Side chains at the interface of a nanobody and a KilA-N domain protein

The target is a KilA-N DNA-binding domain-containing protein from Rhodobacterales.

Target sequence: MSAAKFGRSVGLRDHGGFIALIEAGHVSAIRQKNPKTGRQQYWLSEEEIASFHGRFVTLTTLSNETGHHRNTLKSLLEASRVARFSQDDRDFGANFLREEAIAALQ

Starting nanobody, numbered sequentially: EVQLVESGGGLVQAGESLRLSCAASGSSGFFVIMGWYRQPPGKQREGVAAIYYLDVTEYAESVKGRFAISKANAKNTVYLQMNSLRPEDTAVYYCKVNDLDRAYWGQGTQVTVSS

Backbone model:
Amino acid sequence: MSAAKFGRSVGLRDHGGFIALIEAGHVSAIRQKNPKTGRQQYWLSEEEIASFHGRFVTLTTLSNETGHHRNTLKSLLEASRVARFSQDDRDFGANFLREEAIAALQ
Amino acid sequence: EVQLVESGGGLVQAGESLRLSCAASGSSGFFVIMGWYRQPPGKQREGVAAIYYLDVTEYAESVKGRFAISKANAKNTVYLQMNSLRPEDTAVYYCKVNDLDRAYWGQGTQVTVSS
């Protein structure tokens, strides 16, 4: 699956979101230059997609997993002081470490 | 331990249809990926179709427009509807699922398409 398609499916933006996770080294992806355009393209294997779900949740995926509305999840995570996953004062959208998010909902 | 039970394979004529089923049992299954692979005679196993947990689907080019993947989450079951079957679709078909930790494989079901 293309990284752009996957990132949108889990509710992350392309810019400053899922592609940024890959470029920061938090998600492994296959890099390939398009020979016609010269642009770099990112592709995810099933293993890389499963690895993302094992490490992270988004508000979109967590809402689907738990049945809670996104606003309820946001309030629960804030009350438990679980922040968006970030690096160098930059987050990657509504993306969280799975272990922290799941612990906050217990 | 997750166990996969495939069904729906068999012998059919070219142009006919089959529906494969794969039921997962043995634990509460939160599966982030469910899919089908096949191994044609004398060839390597290849991907056929996958469904991701937010219902995003992918297909091999050779089956697009003929095969449809679906799932029933309440039953932890993935299906493959195979229409307009061709002799080159003859293979052992394997169910594969991924939970958060690992991949699980079915035992395989034979599909044979005679001309």

All structures and binding outcomes here are computed, not measured.

Q: If Y53R in the binder's CDR2 were the only difference from the starting design, our first reference, would predicted binding remain the same?

A: No, it would fall sharply. Y53 lies against the target's H53, T61, N64 and E65 and hydrogen-bonds to the T61 backbone. Arginine might seem a partner for E65, but no reliable complex emerges. A long, positive side chain probably suits this site poorly.

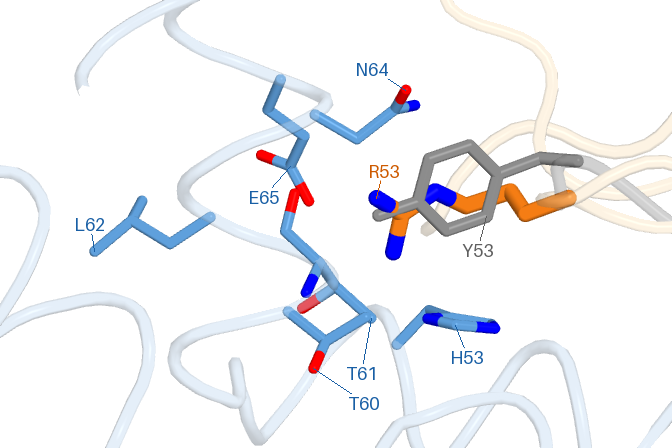
Y53R overlaid on the reference pose near target H53, T61, N64 and E65, with the old side chain gray, the new one orange and target residues blue. Throughout, dashed lines are the polar contacts of just the one model drawn; the discussion ignores those that don't recur across predictions.

Q: Briefly: I33R in CDR1 and predicted binding?

A: Greatly impairs it. I33 rests on the target's E46 and I49, and with arginine the model cannot place the binder with confidence. Nonpolar packing against I49 may matter more than a possible charge pair with E46.

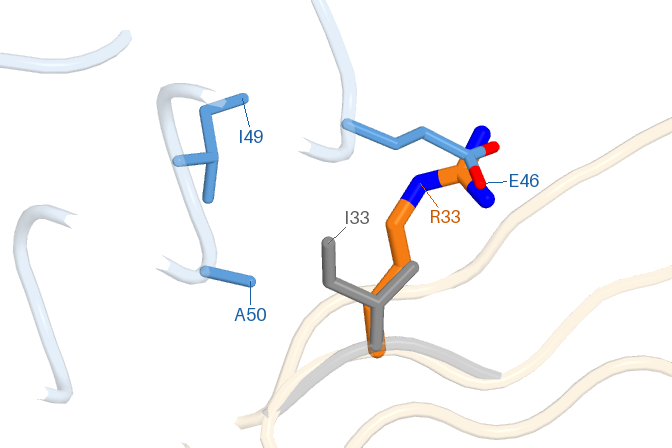
I33R overlaid on the reference pose near target E46, I49 and A50.

Q: What would you expect if F30L were applied to CDR1 and modelled against the target?

A: Expect stronger binding. Both side chains lean on the target's E65, so the contacts do not explain the gain, though the smaller leucine may fit more easily. This variant becomes the reference.

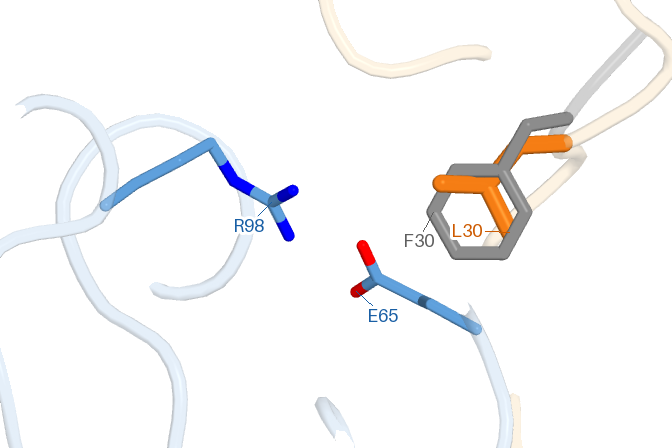
F30L beside target E65 and R98.

Q: If V32T in CDR1 were the only change, would computed binding hold steady?

A: No, it would drop steeply. V32 touches the target's A50 and H53, while threonine keeps only H53. Binder I33 picks up A50 and D101 reaches target G54, but L100 leaves H53 and T57 loses its backbone hydrogen bond to target K5. The swap trades a methyl for a hydroxyl, suggesting that this spot favors a nonpolar surface.

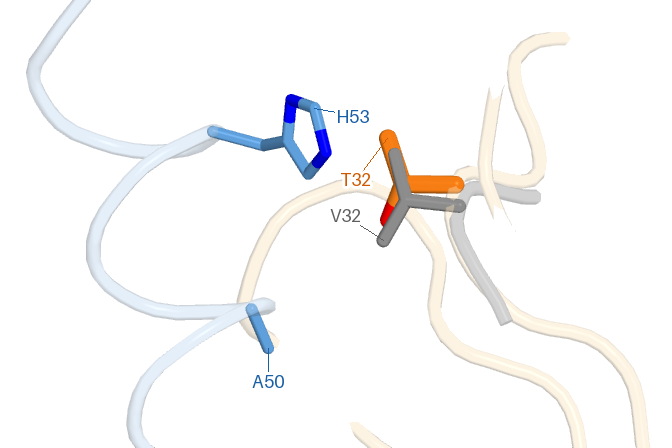
V32T beside target A50 and H53.

Q: Y52L in CDR2: what does it do to predicted binding?

A: Little or nothing. Y52 covers the target's M1, E46 and I49; leucine keeps M1 and I49 and exchanges E46 for F6. Binder E58 gains a salt bridge to target K5 but loses its hydrogen bond to the M1 backbone, and Y53 loses its bonds to T61 and N64. Either hydrophobic side chain seems adequate. The reference keeps Y52.

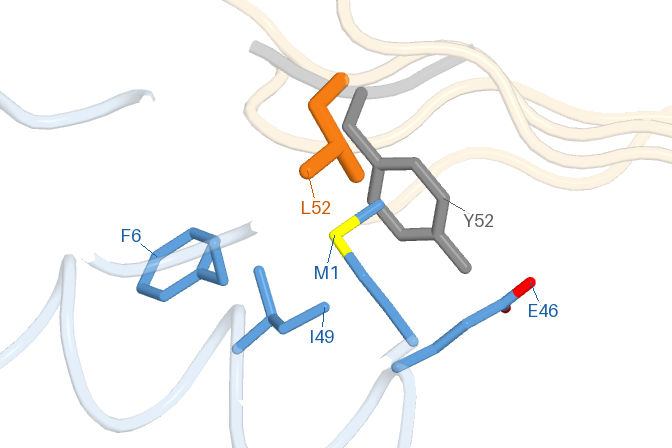
Y52L among target M1, F6, E46 and I49.

Q: What should we expect from the model with L100Y in CDR3?

A: Expect tighter binding. Leucine contacts the target's H53 and R98; tyrosine lies on H53 and G54 and hydrogen-bonds to R98. A flat ring plausibly suits the helix surface left open by glycine. Elsewhere, binder E58 pairs with target K5, although L30 leaves E65 and the hydrogen bonds to the T61 and M1 backbones disappear. The swap joins the reference.

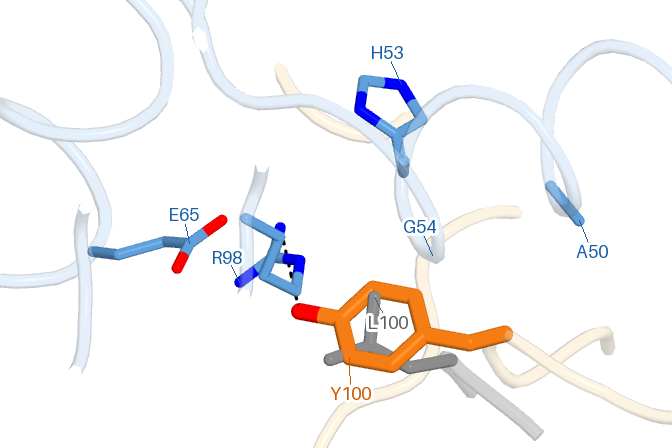
L100Y beside target H53, G54 and R98.

Q: With Y53K as the only difference, would predicted binding stay the same?

A: No, it would be far weaker. Here Y53 contacts the target's H53, T61 and E65, hydrogen-bonding to E65. Lysine, like arginine, yields no dependable pose. Perhaps the nearby target R98 makes positive charge unwelcome despite E65.

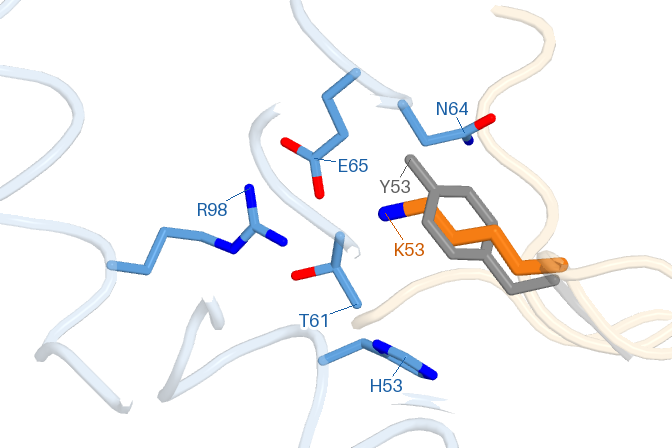
Y53K overlaid on the reference pose near target H53, T61, E65 and R98.

Q: In short: Y53N and T57H in CDR2, with D99M and Y100F in CDR3, and predicted binding?

A: They improve it. N53 keeps the target's H53, gives up T61 and E65, and hydrogen-bonds to N64, so a short, neutral amide can serve here. F100 lacks the hydroxyl that bonded to target R98 but lies against H53, G54 and R98. H57 only grazes target K5, where T57 made a backbone hydrogen bond, and position 99 remains at the fringe of A50. Binder L30 also returns to E65. No single swap can take the credit, and all four enter the reference.

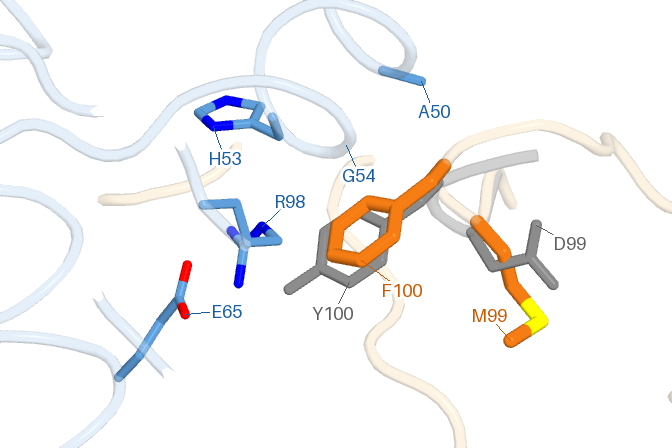
Y100F and D99M near target A50, H53, G54 and R98.

Q: What would you expect on modelling L30F, V32E and I33T in CDR1 together with N98F in CDR3?

A: Expect much weaker binding. No convincing complex forms. Binder N98 only brushes the target's E46, E47 and A50, and F30 was tolerated at the start. The likelier culprits are V32E and I33T, which put charge and polarity against target A50 and I49, near its acidic pair, but neither is isolated.

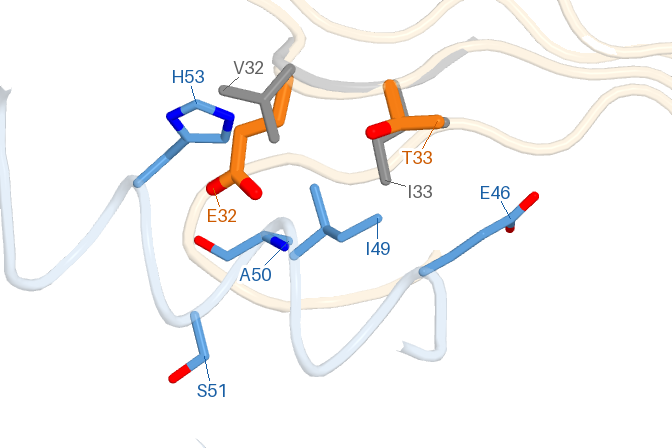
V32E and I33T overlaid on the reference pose near target E46, I49, A50 and H53.

Q: If L30F came with Y52F, L54G and E58F in CDR2, would computed binding be unchanged?

A: No, it would decline greatly, leaving no trustworthy pose. Y52F is chemically mild. Glycine, however, removes the side chain that L54 sets against the target's V10, T60 and N64, and phenylalanine cannot replace the salt bridge from E58 to target K5. Either loss could contribute.

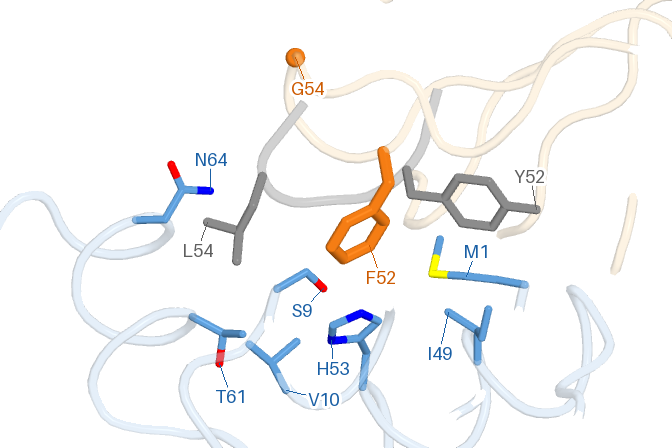
Y52F and L54G overlaid on the reference pose near target M1, V10, I49 and N64.

Q: Briefly: L30N, Y52R, L54N and F100Y, and modelled binding?

A: They badly impair it, and the binder's placement becomes uncertain. Y100 served well earlier, so suspicion falls on the other swaps. They put polar or charged groups where hydrophobic side chains met the target's E65, M1, I49 and V10.

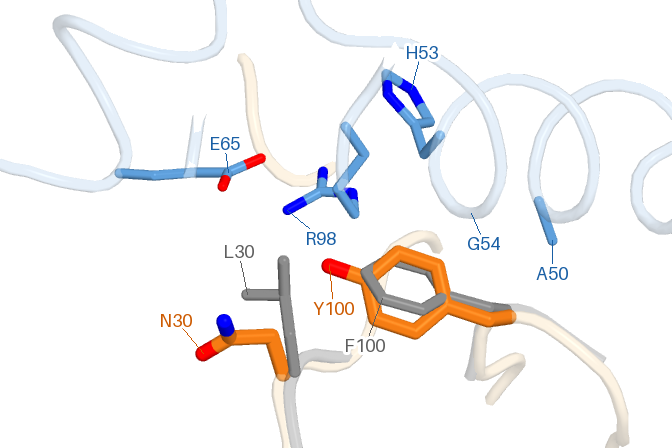
F100Y and L30N overlaid on the reference pose near target H53, G54, E65 and R98.

Q: What prediction would you expect for N53Y, L54F, N98W and F100G together?

A: Expect far weaker binding, despite new contacts. Y53 hydrogen-bonds to the target's N64, E65 and T61 backbone, and W98 bonds to E46 while lying against E47 and A50. F54 exchanges V10 for T61. But G100 abandons target H53, G54 and R98, and the salt bridges from binder E58 to K5 and K96 to E47 break. These losses apparently outweigh the additions.

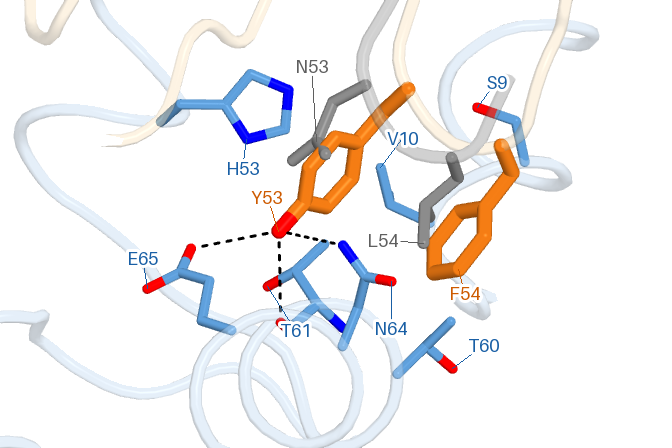
N53Y and L54F near target V10, H53, T60, T61, N64 and E65.

Q: If F100S were the sole difference, would predicted binding remain the same?

A: No, it would fall a long way. Serine merely skims the target's A50, S51 and G54, leaving H53 and R98 without their partner ring. This isolated swap suggests that position 100 needs bulk, and that G100 could account for much of the previous drop.

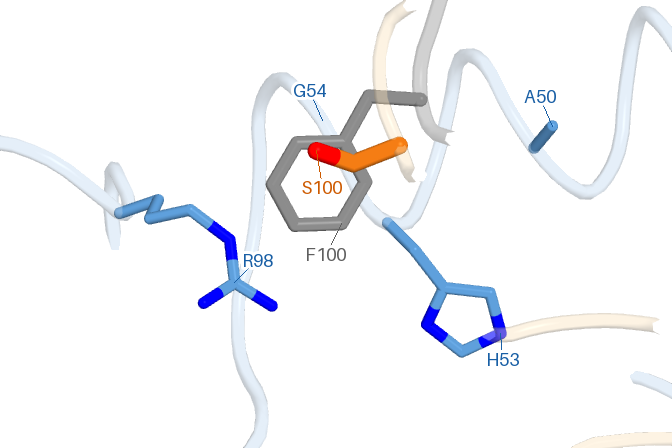
F100S near target A50, H53, G54 and R98.

Q: L30D, Y52H, L54Y and F100H: their effect on computed binding?

A: They severely impair it, with no credible pose. D30 would bring negative charge toward the target's E65, the histidines make hydrophobic contacts more polar, and Y54 may crowd target V10 and T60. Their effects cannot be separated.

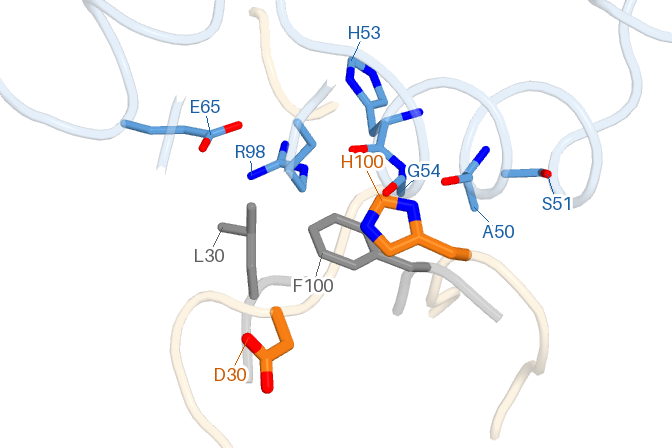
F100H and L30D overlaid on the reference pose near target H53, G54, E65 and R98.

Q: What would you expect if N98S alone were modelled?

A: Expect roughly unchanged binding. Binder N98 only brushes the target's E46, E47 and A50, and serine still grazes E46 and A50. There is probably little to lose between these small polar side chains. The reference keeps N98.

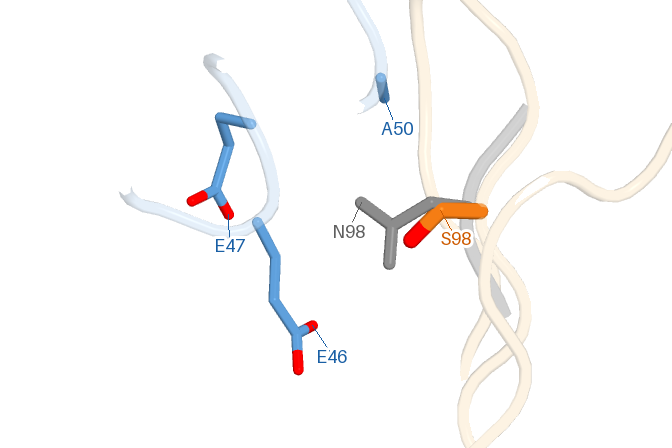
N98S near target E46, E47 and A50.

Q: With Y52F, L54G, E58K and N98F together, would predicted binding hold?

A: No, it would be much weaker, and no reliable complex emerges. L54G again removes the side chain facing target V10, while E58K turns a salt bridge with target K5 into likely repulsion. The two phenylalanines cannot be judged separately.

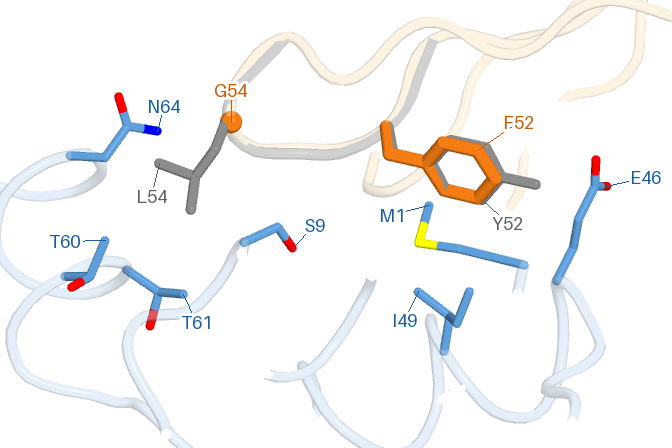
Y52F and L54G overlaid on the reference pose near target M1, I49, T60 and N64.

The best design overall carries F30L, Y53N, T57H, D99M and L100F. Its modelled interface is confident, and it is predicted to bind far better than the start.

Final sequence: EVQLVESGGGLVQAGESLRLSCAASGSSGLFVIMGWYRQPPGKQREGVAAIYNLDVHEYAESVKGRFAISKANAKNTVYLQMNSLRPEDTAVYYCKVNMFDRAYWGQGTQVTVSS

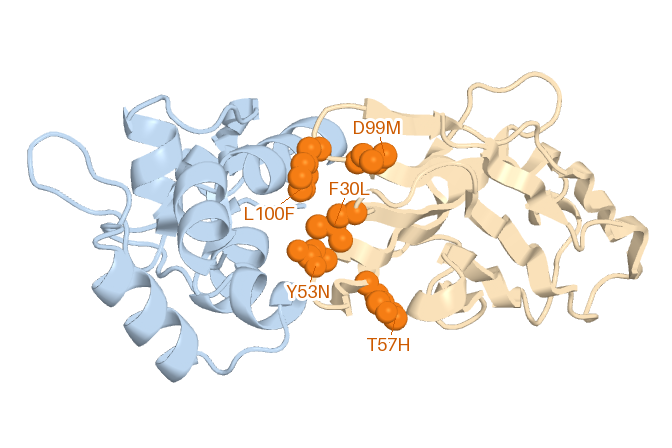
The final complex, with the target pale blue, the binder pale orange and side chains that differ from the start as orange spheres.

What does this target want? The predictions favor a large hydrophobic side chain, preferably aromatic, at binder position 100, against target H53, G54 and R98. They favor nonpolar V32 and I33 over A50 and I49, leucine over phenylalanine at 30, and tyrosine or leucine at 52 against M1 and I49. Position 53 accepts neutral hydrogen-bonders, asparagine or tyrosine.

The best model also sets binder L54 against target V10, T60 and N64, and V56 against M1. Binder E58 pairs with K5, and in the framework Y37 hydrogen-bonds to E46, while CDR3's K96 pairs with E46 and E47. These look worth keeping, though none is changed alone.

The predictions argue against arginine or lysine at 53, arginine at 33, threonine at 32 and a tiny side chain at 100. Acidic residues on the target are not, by themselves, a reason to add positive charge.